Biochemist: The target is a DUF365 domain-containing protein from the TACK group.

Target sequence: MSEIIGVIYPVPSNLLQRIFSGKDVFIKHPTCFKQLKPGHKVLFYASHEIRGIVGEATIKSVGMMKLDEIYSKYGERVFITKEEARSYSRPLKDRRGGGPYRDVTFLVLELEDIKKYDRVVKPRRFITVGGKYLTKQEYEDMRSH

Starting minibinder sequence: MTAREQELDHLEMLLLYLEIELAYLRKKRRKDGFRDREDREEYAYTLADYRRQLRRYERVAAQ

A model of the two together, with the target as the first chain:
């Protein structure tokens, strides 16, 4: 019935501004990723105040990379700085017993055709931090066809 | 690394992110009591998802 054609990921609104301003490499800790392919869509769910989908992009490439490798290859194209990425991971390690920095692998998406919507699209259900696969039917429903 | 170990690693990260989101929502509840119905529904939905993912983690860990 519903073919997977992408993913909906929650992103804080201030970081979305960077993507819509031209940062086209998206990274996150891996969730809802194994079925993603080049050509699939990423829909950006603006979390907290907005709680809705505010834009989309097309996946150009999918990778799994360590932090140093990401910034060596992509540099300032990444929507967060290397220091932000390190800080983002640090509390997680502390919760798990506070060991030395563990070299974590990130999901890395090169994006193309980034589009900010002119209105917020509310999904049928809340999107939690892990995201959700996007089906063809869901995408068509959001486009009001 | 085995498929089971990869799944546990991904679930651990997901559970940590859900815990952070729940802490945020609990802080918001302390400030305004969830006057907005959508805030109450978001909290309930997020907590249910956390419990689901925790049960999934425990099942995979027990294999």
């Amino acid at each position: 019935m519903s073919e997977i054609i992408g993913v909906i990921y929650p992103v804080p609104s201030n970081l979305l501004q960077r993507i819509f301003s031209g940062k086209d490499v998206f990274i996150k800790h891996p969730t809802c990723f194994k079925q993603l392919k080049p050509g699939h869509k990423v829909l950006f769910y603006a979390s907290h105040e907005i709680r809705g989908i505010v834009g989309e992009a097309t996946i150009k490439s999918v990778g799994m990379m360590k932090l140093d490798e990401i910034y060596s290859k992509y540099g300032e194209r990444v929507f967060i700085t290397k220091e932000e990425a390190r800080s983002y991971s640090r509390p997680l390690k502390d919760r798990r017993g506070g060991g030395p920095y563990r070299d974590v692998t990130f999901l890395v998406l090169e994006l193309e055709d980034i589009k900010k919507y002119d209105r917020v699209v509310k999904p049928r259900r809340f999107i939690t931090v892990g995201g959700k696969y996007l089906t063809k039917q869901e995408y068509e429903d959001m486009r009001s066809h | 690394m085995t498929a089971r170990e990869q799944e546990l690693d991904h679930l651990e990260m997901l559970l940590l992110y859900l815990e952070i989101e729940l802490a945020y929502l609990r802080k918001k509840r302390r400030k305004d009591g969830f006057r907005d119905r959508e805030d109450r529904e978001e909290y309930a939905y997020t907590l249910a998802d956390y419990r689901r993912q925790l049960r999934r983690y425990e099942r995979v860990a027990a294999q």

Every structure and outcome here is predicted, and none is measured.

The first round is E12N/L14H, in the binder's first helix. E12 rests against target R96, and L14 against target T31. What happens?

Structural biologist: The pair is predicted to strengthen binding greatly and is carried forward. N12 touches target L92 and hydrogen-bonds to R95, while H14 keeps target T31 and adds H29 and G130. Binder M13 also gains target V104 and F106, and binder Y57 hydrogen-bonds to the backbone of target R95. Histidine may suit this partly polar patch better than leucine, but either mutation could be responsible.

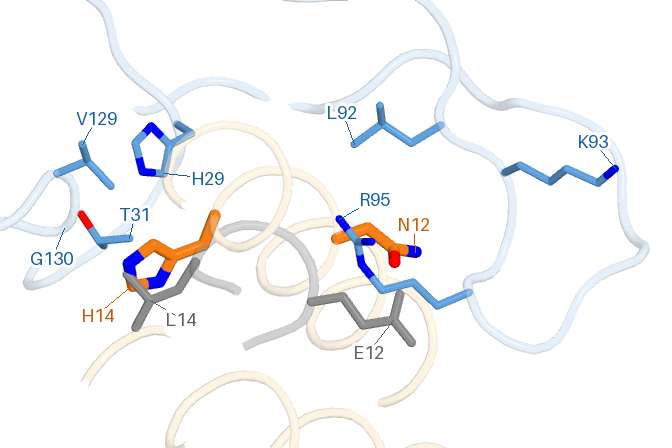
E12N/L14H near target H29, T31, L92, R95 and G130, with old side chains gray, new ones orange and target residues blue. In every panel, a dashed line is a polar contact in that particular model; the text follows the consensus of the predictions, so the two can differ.

Biochemist: Next is Y17D/E42A. Y17 lies against target H29, Y88 and V129. E42, in the second helix, forms a salt bridge with target R51 and touches F126.

Structural biologist: That comes out far behind the best design so far in the prediction. D17 hydrogen-bonds to target Y88 and keeps V129, while A42 retains only target F126. Binder E38 also loses its salt bridge to target R51, so weaker charge pairing there is a plausible cause.

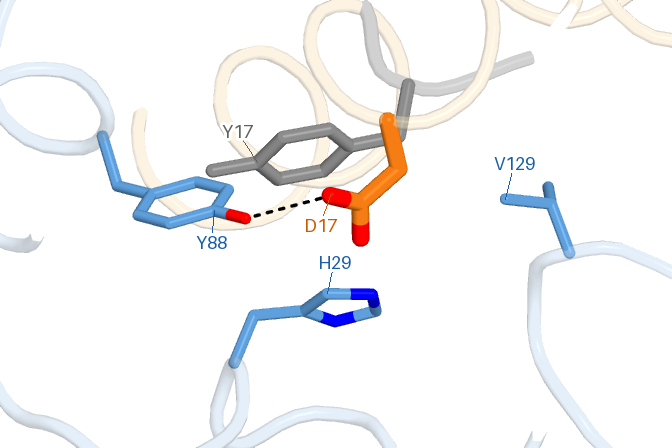
Y17D beside target H29, Y88 and V129.

Biochemist: What about H14I/Y17A? H14 meets target H29, T31 and G130, and Y17, a helical turn along, meets target H29, Y88 and V129.

Structural biologist: It is predicted to be very harmful. I14 only grazes target V129, which is also A17's sole partner. Neither can hydrogen-bond through its side chain, and withdrawing both from target H29 probably costs the interface an anchor.

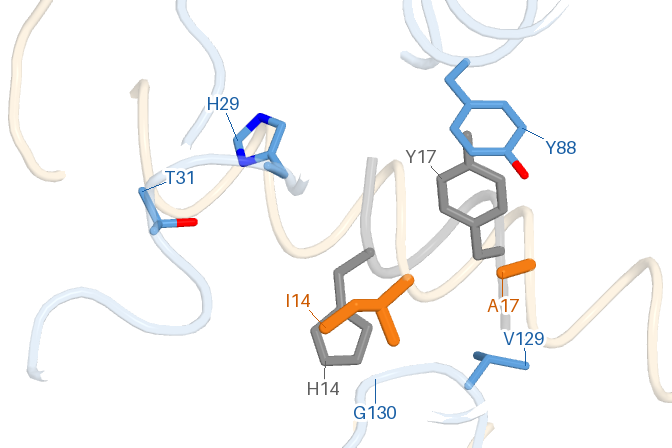
H14I/Y17A among target H29, T31, Y88, V129 and G130.

Biochemist: M13I/Y45A changes both helices. M13 touches target H29, V104 and F106, and Y45 covers target F126 and T128. How does it fare?

Structural biologist: It is predicted to weaken binding. I13 contacts target H29 and L92 but misses V104 and F106, and A45 loses target T128. Both replacements may simply lack the reach of the originals.

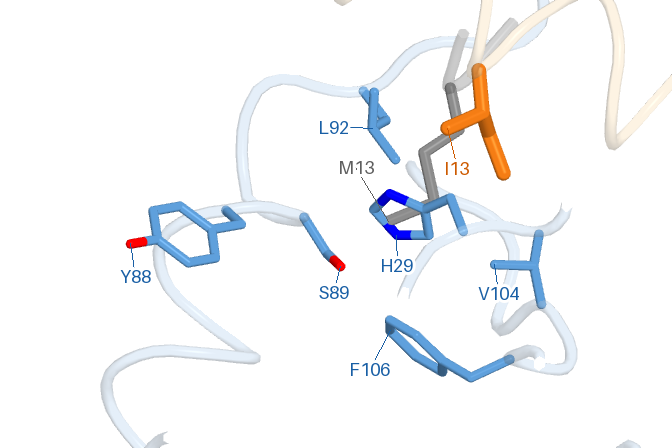
M13I with target H29, L92, V104 and F106.

Biochemist: And E38Q/A61L, in the second helix? E38 forms a salt bridge with target R51 and leans on F126, while A61 touches target R96.

Structural biologist: That comes out behind in the prediction. Q38 hydrogen-bonds to target R51 but leaves F126, and L61 finds no partner beyond target R96. A neutral amide is probably a poorer match for arginine than a carboxylate, though the leucine may contribute too.

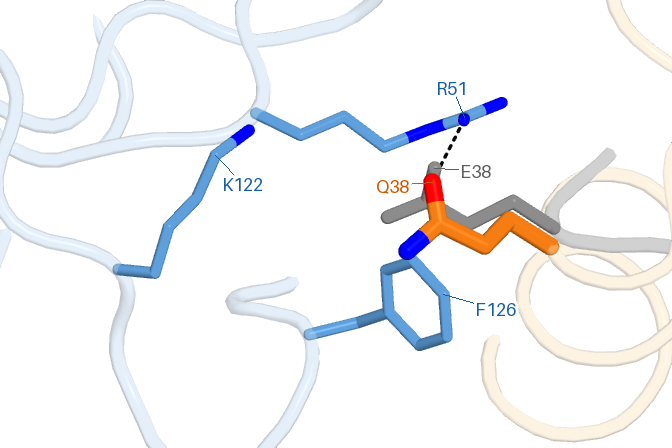
E38Q near target R51, K122 and F126.

Biochemist: Then E42A/Y45N. Both old residues touch target F126, with E42 also pairing with target R51 and Y45 reaching target T128.

Structural biologist: This is predicted to impair binding severely. A42 hardly reaches its partners, and N45 keeps only target F126. The first helix loses contacts too, including binder N12's hydrogen bond to target R95. Removing a charge and a ring together may loosen the seating of the whole binder.

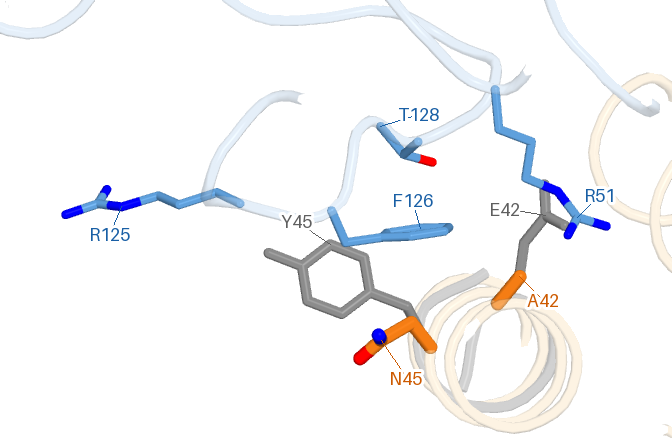
E42A/Y45N facing target R51, R125, F126 and T128.

Biochemist: What does L18F/E19N do? In the first helix, L18 sits against target V129 and E19 forms a salt bridge with target R95.

Structural biologist: It is predicted to weaken binding sharply. F18 reaches target T128 as well as V129, but N19 has no lasting contact, and binder N12 and L15 also let go of target R95. The ring's extra contact apparently cannot offset the losses around that arginine, and its bulk may itself be unwelcome.

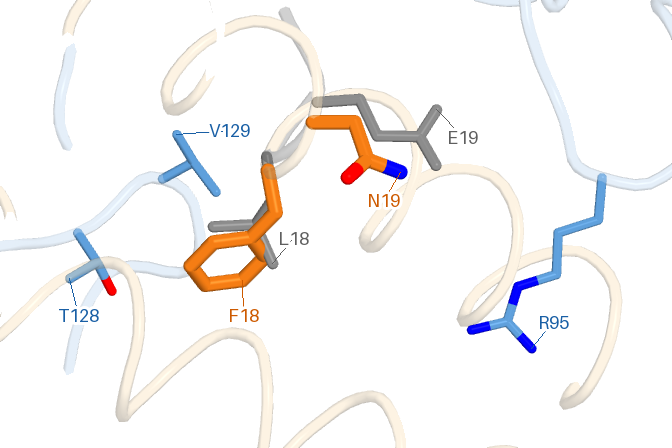
L18F/E19N with target R95, T128 and V129.

Biochemist: How about E42I/A61G? E42 engages target R51 and F126, and A61, near the binder's end, touches target R96.

Structural biologist: The pair is predicted to be harmful. I42 lies against both old partners but cannot form the salt bridge, and G61 makes no stable contact. This suggests that bulk does not replace charge at position 42, although glycine may also fray the helix.

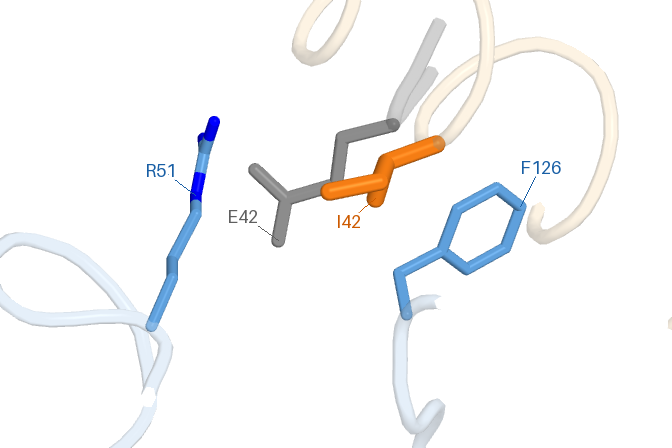
E42I against target R51 and F126.

Biochemist: Now E7I/L16P, in the first helix. E7 only brushes target K34, and L16 lightly touches target L92 and R95.

Structural biologist: It comes out far behind in the prediction. I7 has no consistent partner, and P16 skims target P91, L92 and K93. Binder H10 shifts from target P30 and F33 to T31. Proline lacks the backbone hydrogen that a helix needs, so distortion is a likely reason.

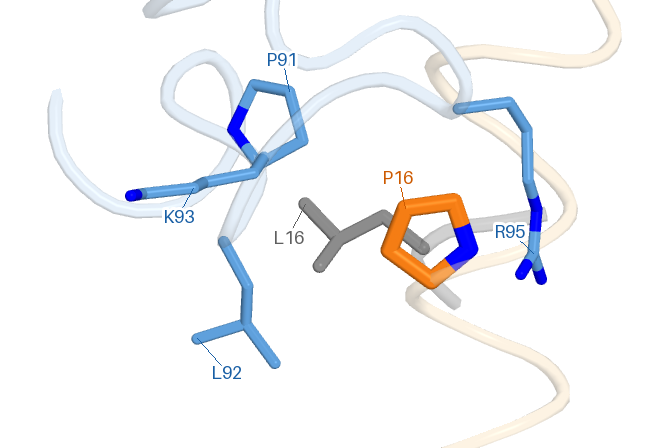
L16P beside target P91, L92, K93 and R95.

Biochemist: And M1D/Y24L? M1, on the binder's opening loop, grazes target R102, while Y24, in the first helix, rests on target H48.

Structural biologist: That is predicted to impair binding. Neither new residue stays in touch with the target, and binder Y57 loses its hydrogen bond to the backbone of target R95. Since M1 has so little contact to lose, the missing tyrosine ring seems the likelier cause.

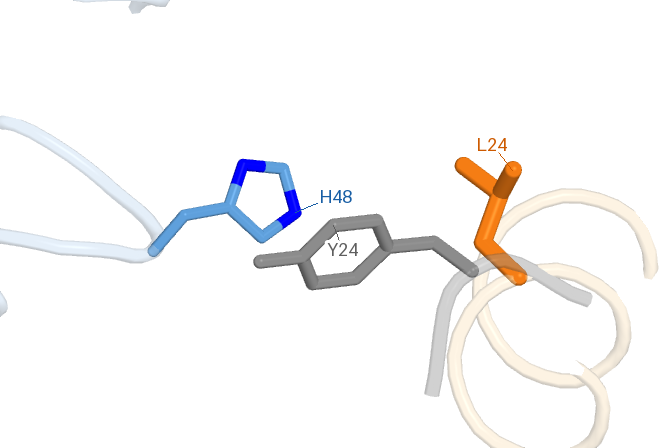
Y24L next to target H48.

Biochemist: What about L18W/E21S? Both old residues touch target V129 from the first helix, and E21 hydrogen-bonds to target H48.

Structural biologist: It is predicted to be very harmful. The binder cannot be placed reliably, so there are no new contacts to interpret. Tryptophan might crowd the site and serine might fall short of target H48, but that is conjecture.

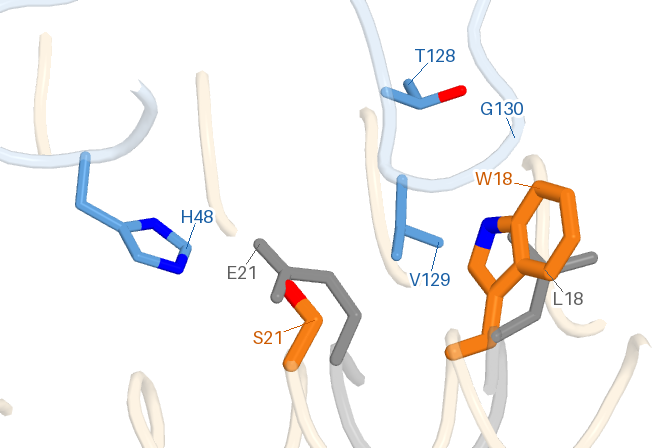
L18W/E21S with target H48, T128, V129 and G130.

Biochemist: Next comes D9E/Y17D, also in the first helix. D9 forms a salt bridge with target R102, and Y17 lies against target H29, Y88 and V129.

Structural biologist: This is predicted to improve binding, and both mutations join the best design so far. E9 merely brushes target V104 and T105, while D17 hydrogen-bonds to target H29 and keeps V129. Binder M13 trades target F106 for P30, and binder H14 leaves target H29. The new hydrogen bond may help, though neither mutation appears alone. The result also suggests that Y17D/E42A suffers mainly from E42A.

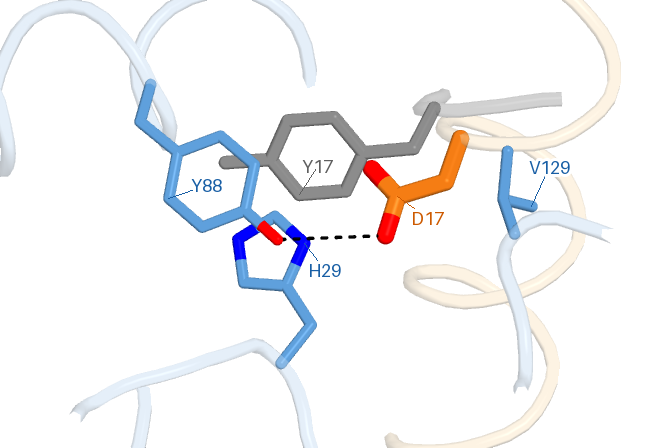
Y17D with target H29, Y88 and V129.

Biochemist: From that design, what does H14N/E38A do? H14 now touches target T31 and G130, and E38 pairs with target R51 and meets F126.

Structural biologist: It is predicted to weaken binding greatly. N14 makes only glancing contact with target T31, V129 and G130. A38 still touches target R51, but without the salt bridge or F126. Shortening both side chains probably slackens the hold of both helices at once.

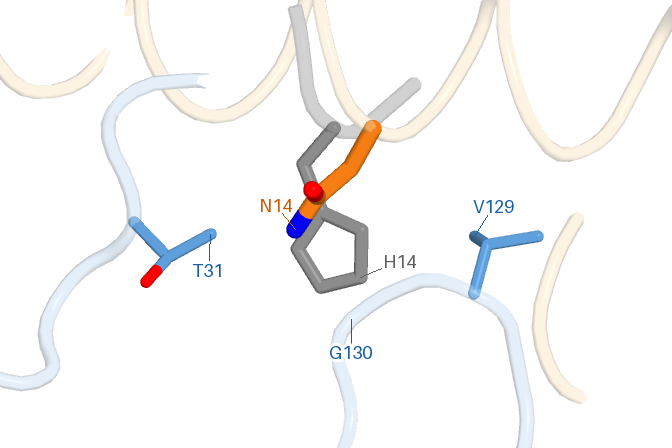
H14N near target T31, V129 and G130.

Biochemist: And H10M/Y45L? H10, in the first helix, sits on target P30 and F33, and Y45 spans target R125, F126 and T128.

Structural biologist: That comes out behind in the prediction. M10 keeps both partners, whereas L45 holds only target F126. As with alanine and asparagine there, the replacement seems unable to cover the surface that the tyrosine does.

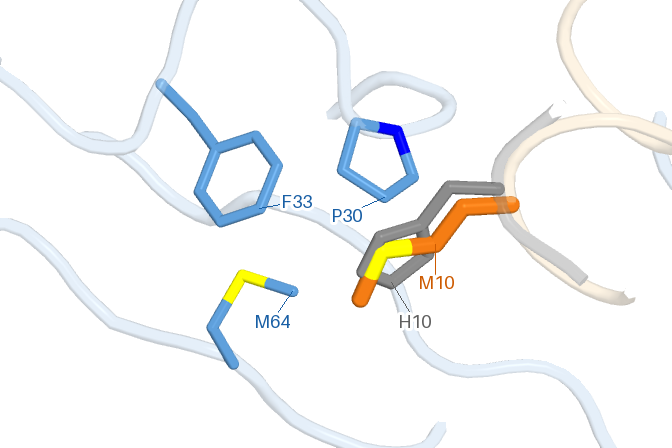
H10M beside target P30, F33 and M64.

Biochemist: How does D17S/E38W fare? D17 hydrogen-bonds to target H29 and touches V129, while E38 engages target R51 and F126.

Structural biologist: It is predicted to impair binding heavily. S17 preserves both interactions, but W38 keeps only target F126, and binder M13 loses target L92. The missing salt bridge to target R51 is a likely cause, in line with the other replacements of E38, though serine's hydrogen bond could also be weaker than aspartate's.

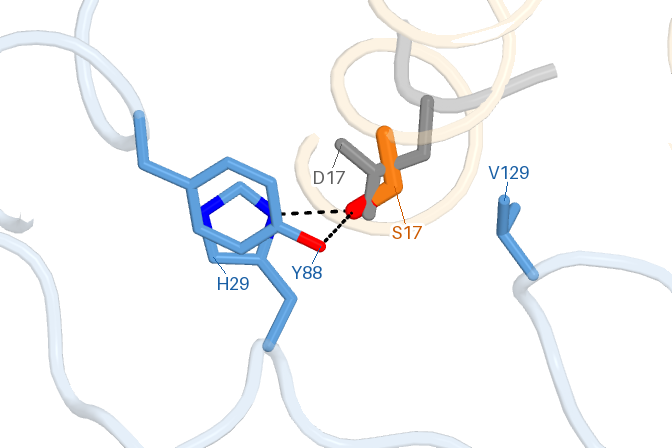
D17S among target H29, Y88 and V129.

Biochemist: Then M13D/D17H. M13 nestles among target H29, P30, L92 and V104, and D17 meets target H29 and V129.

Structural biologist: The pair comes out far behind in the prediction, with no trustworthy placement from which to read contacts. A carboxylate in methionine's largely nonpolar surroundings would plausibly be costly, and histidine may not reproduce D17's hydrogen bond.

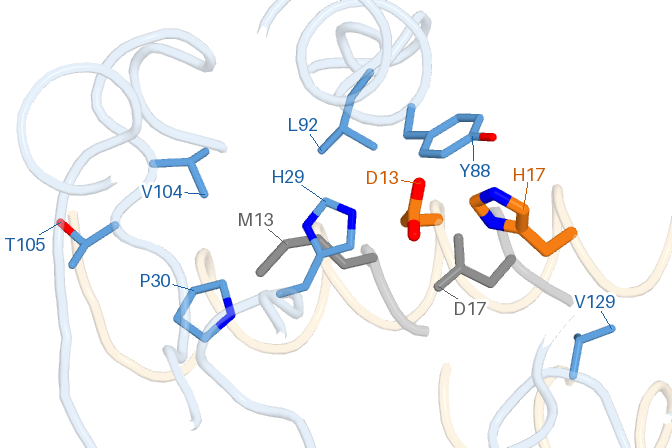
M13D/D17H with target H29, P30, L92, V104 and V129.

Biochemist: What about N12Y/E41R? N12 now only skims target L92, and E41, in the second helix, leans on target F126.

Structural biologist: It is predicted to be harmless but no real gain, so it is not kept. Y12 brushes target R96, R41 still touches target F126, and binder M13 loses target P30. Position 41 may tolerate the charge reversal because its contact relies on the side chain's carbon stem.

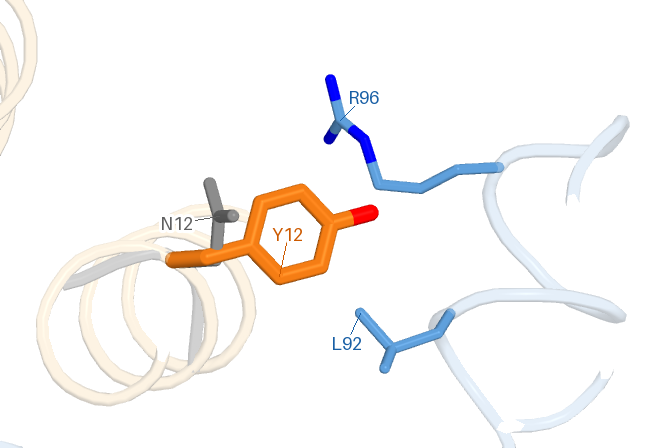
N12Y near target L92 and R96.

Biochemist: Which design is best overall?

Structural biologist: The one carrying D9E/E12N/L14H/Y17D. It comes out far ahead of the start in the prediction, with a confidently modelled interface.

Its sequence: MTAREQELEHLNMHLLDLEIELAYLRKKRRKDGFRDREDREEYAYTLADYRRQLRRYERVAAQ

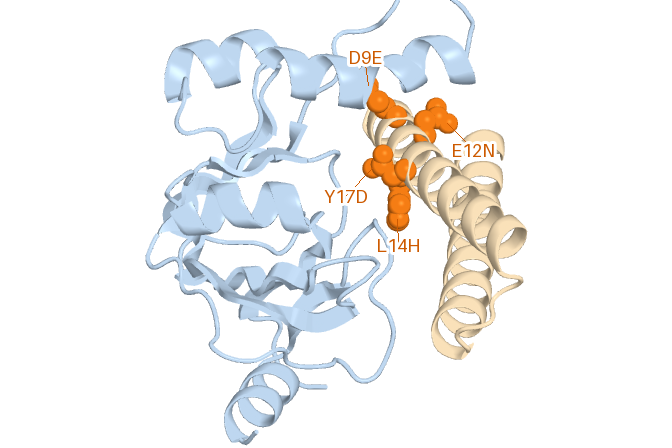
The whole final complex, with the target pale blue, the binder pale orange and side chains that differ from the start as orange spheres.

Biochemist: So what does this target want from a binder?

Structural biologist: The mutations come in pairs, so preferences at single positions are inferences. On the first helix, the predictions favor a long nonpolar M13 among target H29, P30, L92 and V104, and H14's ring against target T31 and G130. Alongside E9, they favor D17 as a hydrogen-bond partner for target H29. They also support keeping L18 on target V129, with E21 and an aromatic Y24 at target H48.

On the second helix, they favor acidic E38 and E42 around target R51, and Y45's broad ring across target R125, F126 and T128. Binder positions 12 and 41 look more forgiving. The things to avoid are removing the negative charges facing target R51, shrinking Y45, putting a charge at binder position 13 and placing proline within the first helix.